The target is tRNA-specific adenosine deaminase.

Target sequence: MTVSSPAPPPAAVPDPLRDPWTGPMRRALAEAALAPATGDVPVGAVVLAADGTVLGTGHNAREATGDPTAHAEVLALRAAAEALGAGAGPADRRPGDWRLTGCTLVVTLEPCTMCAGAIVLSRVDRVVYGAYDAKAGAVGSLWDVVRDRRINHRPEVITGVLEPDCAAALTAFFRSR

Starting minibinder: NRSDRLRAAAEILKIAFDYDDDISFRGSPEAIAEFRRRLDAFSANPTPESLRDLARRLAERMR

Here is the predicted structure of the unmutated complex.
Amino acid sequence: MTVSSPAPPPAAVPDPLRDPWTGPMRRALAEAALAPATGDVPVGAVVLAADGTVLGTGHNAREATGDPTAHAEVLALRAAAEALGAGAGPADRRPGDWRLTGCTLVVTLEPCTMCAGAIVLSRVDRVVYGAYDAKAGAVGSLWDVVRDRRINHRPEVITGVLEPDCAAALTAFFRSR
Amino acid sequence: NRSDRLRAAAEILKIAFDYDDDISFRGSPEAIAEFRRRLDAFSANPTPESLRDLARRLAERMR
């Protein structure tokens, strides 16, 4: 161990594209922390209303539930839809509306093709993700499902939010195996 | 094994809880110190029940 303390980290450079999403991404990381106990890969997601209210959360739960579609994104989108159906949305939302209009999905890992499809069909305005997925990523890495010009709904995409932290969460899990 | 999985969960919670990010964590210095104490206690003796409790407490304090 050296006698000197590590240098303080450099001052953060403002990033107005990503900075609003760091808090929500830390919420998603906290959710991801629940997955390893069941042997699930630590991916977490939150869905935010337009005013920043958390409407739904989810973490990978395929091992926990036996459901092959139990990815963080799917579970968070479903939870948000339930919350909106129960009255947790803006006052002008029509009864019975299934659309997540105005909502943002924040997820710690780039969505796969299944979740990218769910994102488009949910009608969220925005998807924000942390770590990239070179092997299965469908929101820019291998495919770009949510921005394909043939699709009827295209959310705004913000990438790389707390990317090192989101990647470190995955590393911590794979080292524990 | 389950012990290694819970240690990974502790690592992930430490990543999510950034002590230097005052904007993200709502609380008095006393509340922040209490959460740190709970996180340290969890890391030393992790259980699934204490993991869920700690993750919910962290989520409540983040905006």
């Amino acid at each position: 161990m050296t006698v000197s303390s590590p240098a303080p980290p450099p001052a953060a450079v403002p990033d107005p594209l990503r900075d609003p999403w760091t808090g929500p991404m830390r919420r998603a990381l906290a959710e991801a922390a629940l997955a390893p106990a069941t042997g699930d890969v630590p991916v977490g997601a939150v869905v935010l209303a337009a005013d920043g209210t958390v409407l739904g959360t989810g973490h990978n739960a395929r091992e926990a539930t036996g459901d092959p579609t139990a990815h963080a994104e799917v579970l968070a989108l479903r939870a948000a839809a339930e919350a909106l159906g129960a009255g947790a949305g803006p006052a002008d939302r029509r009864p019975g509306d299934w659309r997540l209009t105005g909502c943002t999905l924040v997820v710690t890992l780039e969505p796969c093709t299944m979740c990218a499809g769910a994102i488009v069909l949910s009608r969220v305005d925005r998807v924000v993700y942390g770590a990239y997925d070179a092997k299965a990523g469908a929101v820019g890495s291998l495919w770009d499902v949510v921005r394909d010009r043939r699709i009827n709904h295209r959310p705004e995409v913000i990438t790389g939010v707390l990317e090192p932290d989101c990647a470190a969460a995955l590393t911590a899990f794979f080292r524990s195996r | 094994n389950r012990s290694d999985r819970l240690r990974a969960a502790a690592e992930i919670l430490k990543i999510a809880f950034d002590y230097d990010d005052d904007i993200s964590f709502r609380g008095s210095p006393e509340a922040i110190a209490e959460f740190r104490r709970r996180l340290d206690a969890f890391s030393a003796n992790p259980t699934p029940e204490s993991l869920r409790d700690l993750a919910r407490r962290l989520a409540e304090r983040m905006r």

All structures and binding effects described here are model predictions, and nothing was measured in the lab.

The first variant is R5N+L13Q. In the binder's first helix, Arg5 lies against the target's Pro36, Ala37 and Gly39, and Leu13 against its Ala33. The modelled interface deteriorates sharply from that of the starting design, which remains the incumbent. No reliable bound arrangement emerges. Both amides probably cover this nonpolar surface poorly, but their effects cannot be separated.

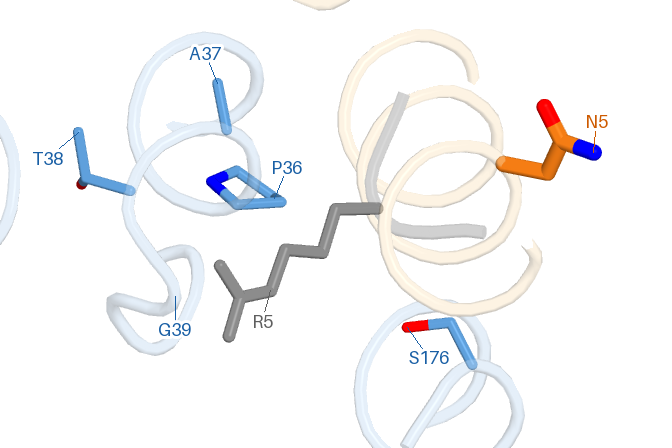
R5N overlaid on the earlier pose near the target's Pro36, Ala37 and Gly39, with the old side chain gray, the new one orange and target residues blue. Only one of the repeated predictions is pictured each time, with dashes for its possible hydrogen bonds; only those that persist from model to model count as bonds in the text.

A16D changes a first-helix alanine that sits against the target's Leu29 and Ala30. This variant is expected to be a much weaker binder. The model cannot place it with confidence, likely because a larger, charged side chain is being pushed into a close hydrophobic contact.

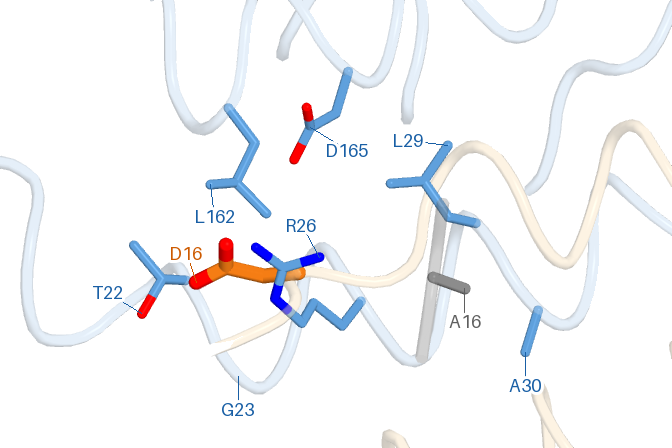
A16D overlaid on the earlier pose, beside the target's Arg26, Leu29 and Ala30.

Next door, I15H replaces an isoleucine that touches the target's Asp165 and Ala168 and hydrogen-bonds through the backbone to its Arg26. The modelled interface holds steady, and the incumbent stays. Histidine keeps these contacts and adds a hydrogen bond to Asp165, which may merely repay the cost of stripping water from polar groups.

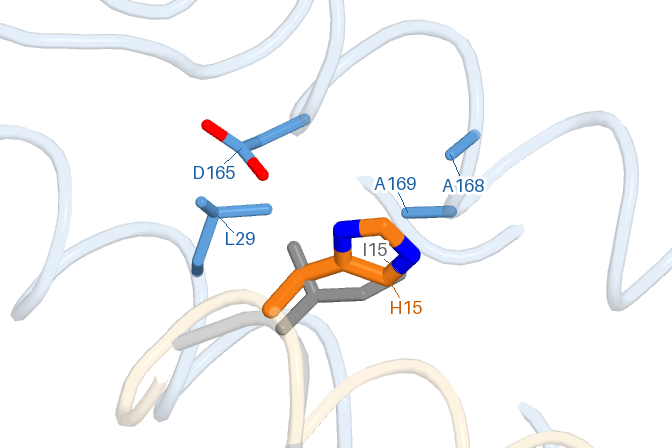
I15H with the target's Leu29, Asp165, Ala168 and Ala169.

D4E lengthens an acidic side chain that rests on the target's Ser176 from the start of the first helix. Predicted binding is essentially unchanged, so the mutation is not kept. Glutamate only grazes Ser176, suggesting that this contact contributes little.

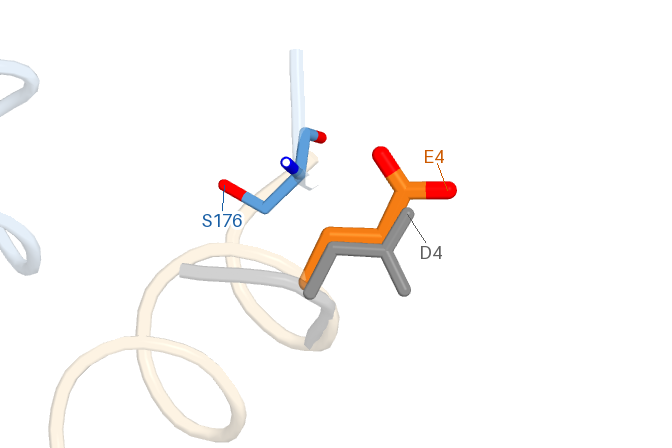
D4E beside the target's Ser176.

I12W alters a first-helix residue nestled among the target's Ala33, Pro42 and Ala169. A much weaker binder is expected. No dependable pose is found, and the likely explanation is that this hydrophobic site closely fits isoleucine's shape and cannot accommodate an indole ring.

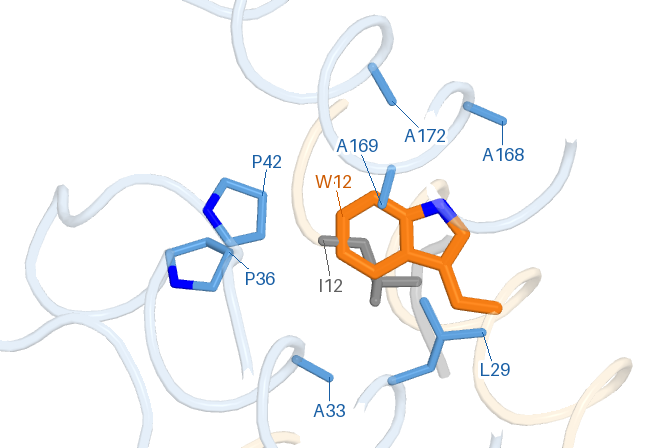
I12W among the target's Ala33, Pro36, Pro42 and Ala169.

D4E+R57F revisits the binder residue touching the target's Ser176 and also changes Arg57, a third-helix residue with no lasting target contact. The modelled interface is about as good as the incumbent's, and neither mutation is kept. Glu4 again skims Ser176, and Phe57 stays out of the interface. Elsewhere, the binder's Ala9 gains contact with the target's Pro36 while its Leu51 leaves the target's Leu34, shifts that may offset each other.

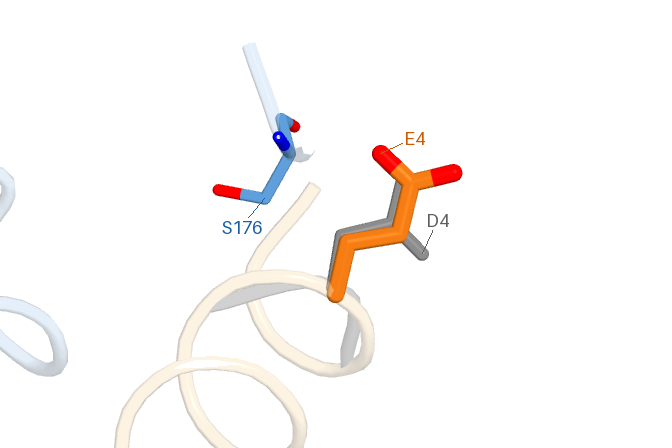
D4E, from the double mutant, beside the target's Ser176.

In I12W+A59W, tryptophans replace both the isoleucine facing the target's Ala33, Pro42 and Ala169 and a third-helix alanine against its Arg27. The modelled interface deteriorates severely, with no trustworthy pose. Because I12W does this alone, the variant says little about position 59.

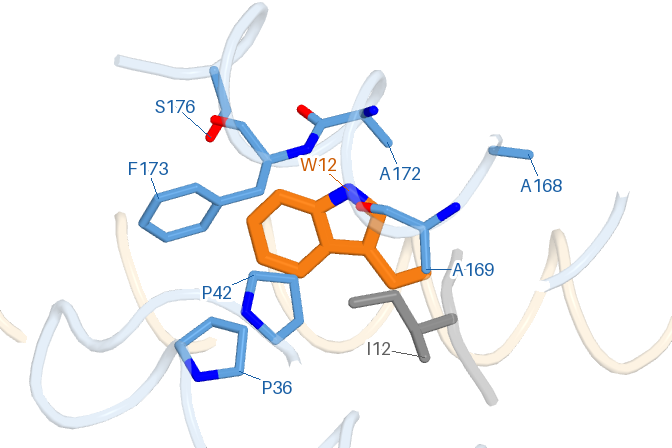
I12W, from the double mutant, near the target's Pro42, Ala169 and Phe173.

E11K reverses the charge of a first-helix residue lying on the target's Ala172. The variant is expected to bind about as well as the incumbent, which stays. Lysine touches Ala172 too, so the contact probably relies on the hydrocarbon stem that both side chains share.

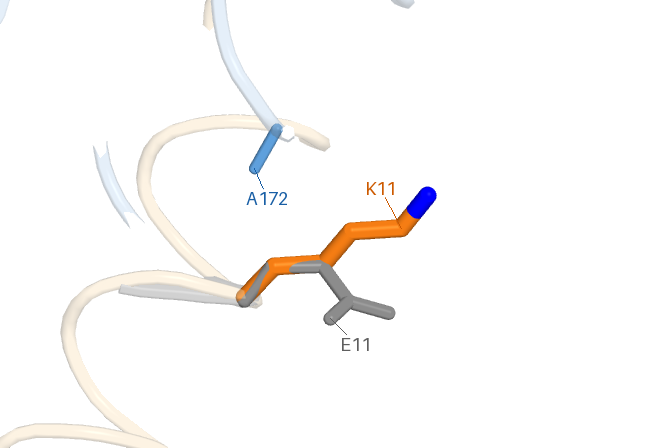
E11K against the target's Ala172.

I12L swaps the isoleucine between the target's Ala33, Pro42 and Ala169 for its isomer. The result is expected to be a far weaker binder. The model settles on no convincing complex, although size and hydrophobicity are conserved. Leucine branches one carbon farther from the backbone, so exact shape appears to matter here.

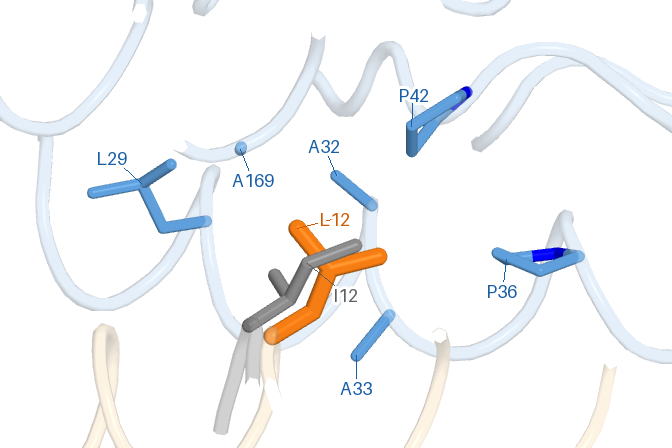
I12L among the target's Leu29, Ala33, Pro42 and Ala169.

M62L lies just beyond the third helix, where the binder's methionine leans on the target's Arg26 and Arg27. The modelled interface improves, and this variant becomes the incumbent. Leucine has the same partners, so the contacts alone do not explain the gain. A less flexible side chain may sit more readily on the arginines' hydrocarbon stems.

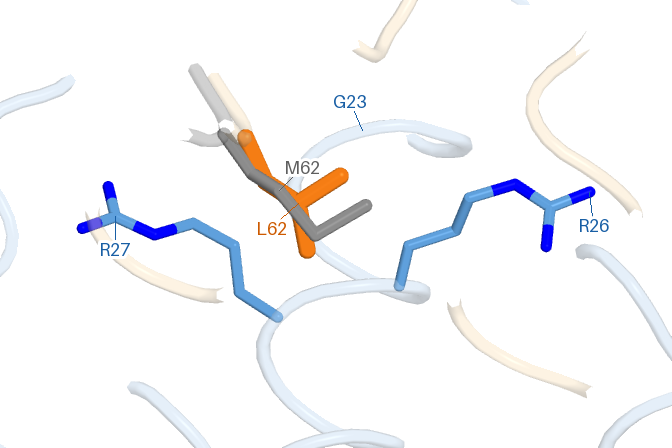
M62L beside the target's Gly23, Arg26 and Arg27.

On this new background, L51E changes a third-helix leucine that meets the target's Leu34. A large deterioration of the modelled interface follows. The variant has no well-defined placement, plausibly because a charge now occupies a hydrophobic contact.

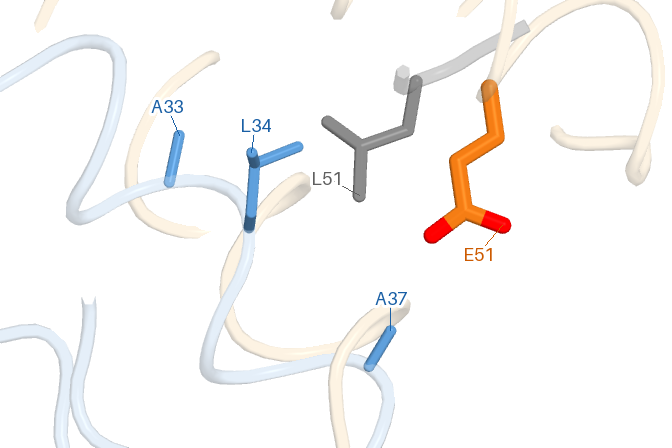
L51E overlaid on the earlier pose, near the target's Ala33, Leu34 and Ala37.

L51K puts a positive charge at the same position opposite the target's Leu34. It too is expected to be a much weaker binder than the incumbent, and its pose is likewise uncertain. Since D4E+R57F lost the Leu34 contact without penalty, the trouble may be charge of either sign at this spot, or disruption of the binder's own packing.

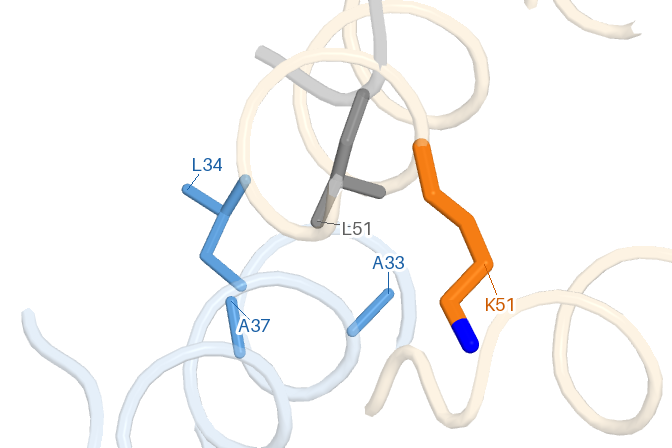
L51K overlaid on the earlier pose, near the target's Ala33, Leu34 and Ala37.

R52K replaces the neighboring third-helix arginine, which only brushes the target's Leu34. The modelled interface neither improves nor deteriorates appreciably, and Arg52 stays. Lysine makes the same glancing contact, as one might expect of a conservative swap at the rim.

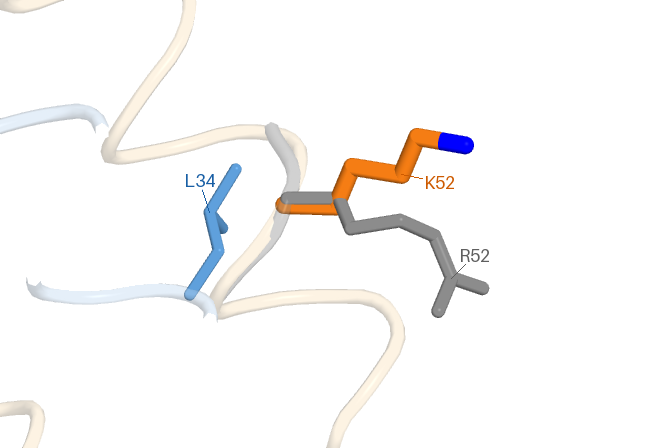
R52K near the target's Leu34.

R5F puts an aromatic ring in place of the first-helix arginine that runs along the target's Pro36, Ala37 and Gly39. The prediction is a weaker binder, so the incumbent stands. Phenylalanine keeps Pro36 and Gly39, loses Ala37, and reaches the target's Phe173 and Arg177. The new partners apparently do not compensate, perhaps because a long, flexible chain follows this surface better.

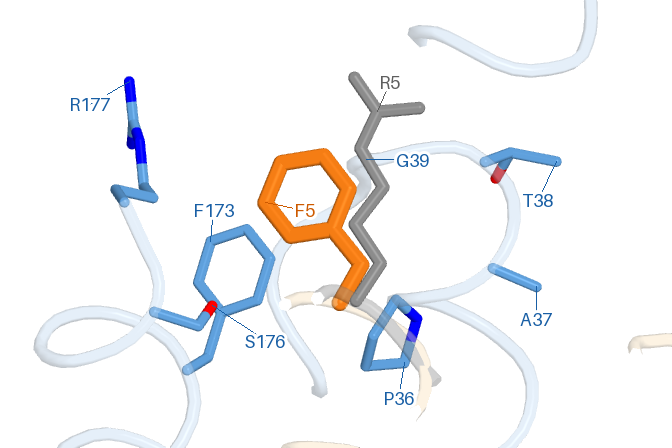
R5F with the target's Pro36, Ala37, Gly39, Phe173 and Arg177.

D20L changes an aspartate in the loop after the binder's first helix that has no persistent contact with the target. The modelled interface deteriorates greatly. Leucine makes no lasting contact either, leaving the result unexplained by direct interactions. The aspartate may help shape the loop or add to its negative charge near the target's Arg26.

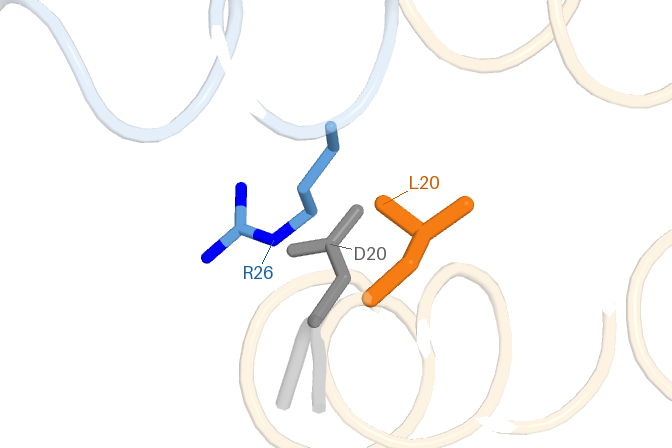
D20L near the target's Arg26.

R2Q+I23G combines a mutation at the start of the first helix with one in the following loop, and neither original residue touches the target consistently. This variant is expected to be a stronger binder and takes over as the incumbent, carrying M62L with it. Gln2 just reaches the target's Ala37, Gly23 stays clear of the target, and the binder's Asp4 leaves the target's Ser176. These small shifts hardly account for the gain. Glycine might let the loop relax, but neither mutation can be credited alone.

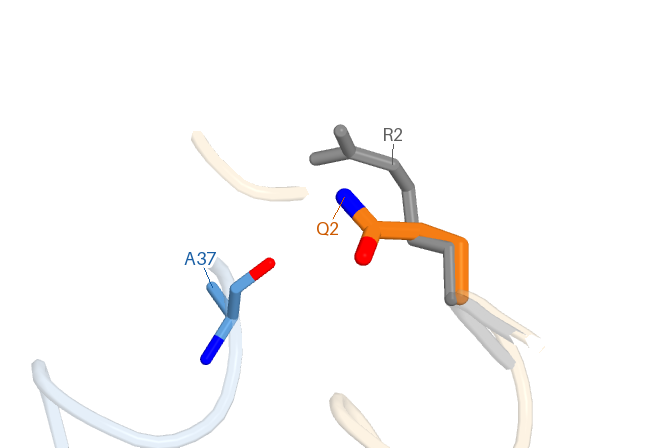
R2Q, from the double mutant, near the target's Ala37.

D22K reverses the charge of a loop aspartate that forms a salt bridge with the target's Arg26 in the incumbent. The modelled interface deteriorates by a wide margin. Lys22 has no stable partner, and the binder's Arg63 now lies close to the target's like-charged Arg27. The binder's Leu51 also leaves the target's Leu34, while its Ala9 and Leu13 pick up the target's Pro36 and Ala30, respectively. Unfavorable electrostatics are the likeliest cause.

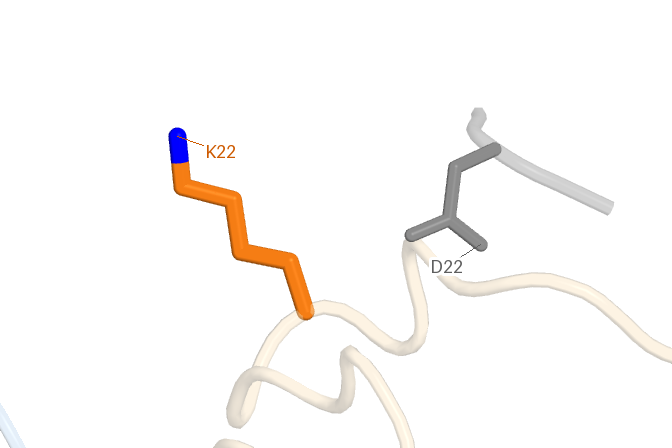
D22K with the previous binder overlaid on the new pose, and no target residue near enough to draw.

I12L returns, now on the incumbent carrying R2Q+I23G+M62L, where Ile12 still meets the target's Ala33, Pro42 and Ala169. Once again a far weaker binder is expected. No credible pose is found, suggesting that gains elsewhere have not loosened this site's shape requirement.

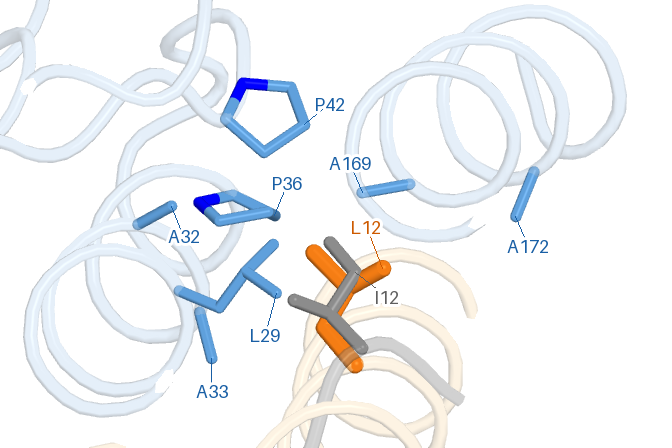
I12L on the updated binder, among the target's Ala33, Pro42, Ala169 and Ala172.

The best design overall is R2Q+I23G+M62L. Its interface is predicted with confidence, and it is expected to be a much stronger binder than the starting design.

Final sequence: NQSDRLRAAAEILKIAFDYDDDGSFRGSPEAIAEFRRRLDAFSANPTPESLRDLARRLAERLR

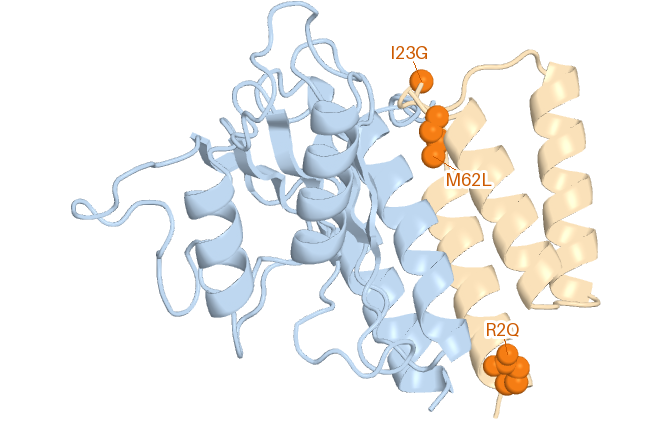
The final complex, with the target pale blue, the binder pale orange and the side chains changed by R2Q+I23G+M62L as orange spheres.

Against this target, the predictions favor closely fitted nonpolar side chains on the binder's first and third helices. Position 12 prefers isoleucine between the target's Ala33, Pro42 and Ala169, position 16 a small alanine against its Leu29 and Ala30, and position 51 an uncharged leucine by its Leu34. The binder's Leu13, Ala55 and Leu58 complete this surface, though none was changed alone. Arginine is the best residue tried at position 5, along the target's Pro36, Ala37 and Gly39.

Around the target's Arg26 and Arg27, the predictions favor leucine over methionine at binder position 62 and an acidic loop that keeps Asp20 and the salt-bridging Asp22. Backbone hydrogen bonds link the binder's Ile15, Ala16 and Asp18 to Arg26, and its Ala59 to Arg27. Gln2 and Gly23 are favored as a pair, while binder positions 4, 11, 15, 52 and 57 tolerate the substitutions tried without benefit. The predictions warn against reshaping position 12, putting charge at 16 or 51, placing an aromatic ring at 5, and removing the loop aspartates at 20 and 22, even though Asp20 has no lasting contact with the target.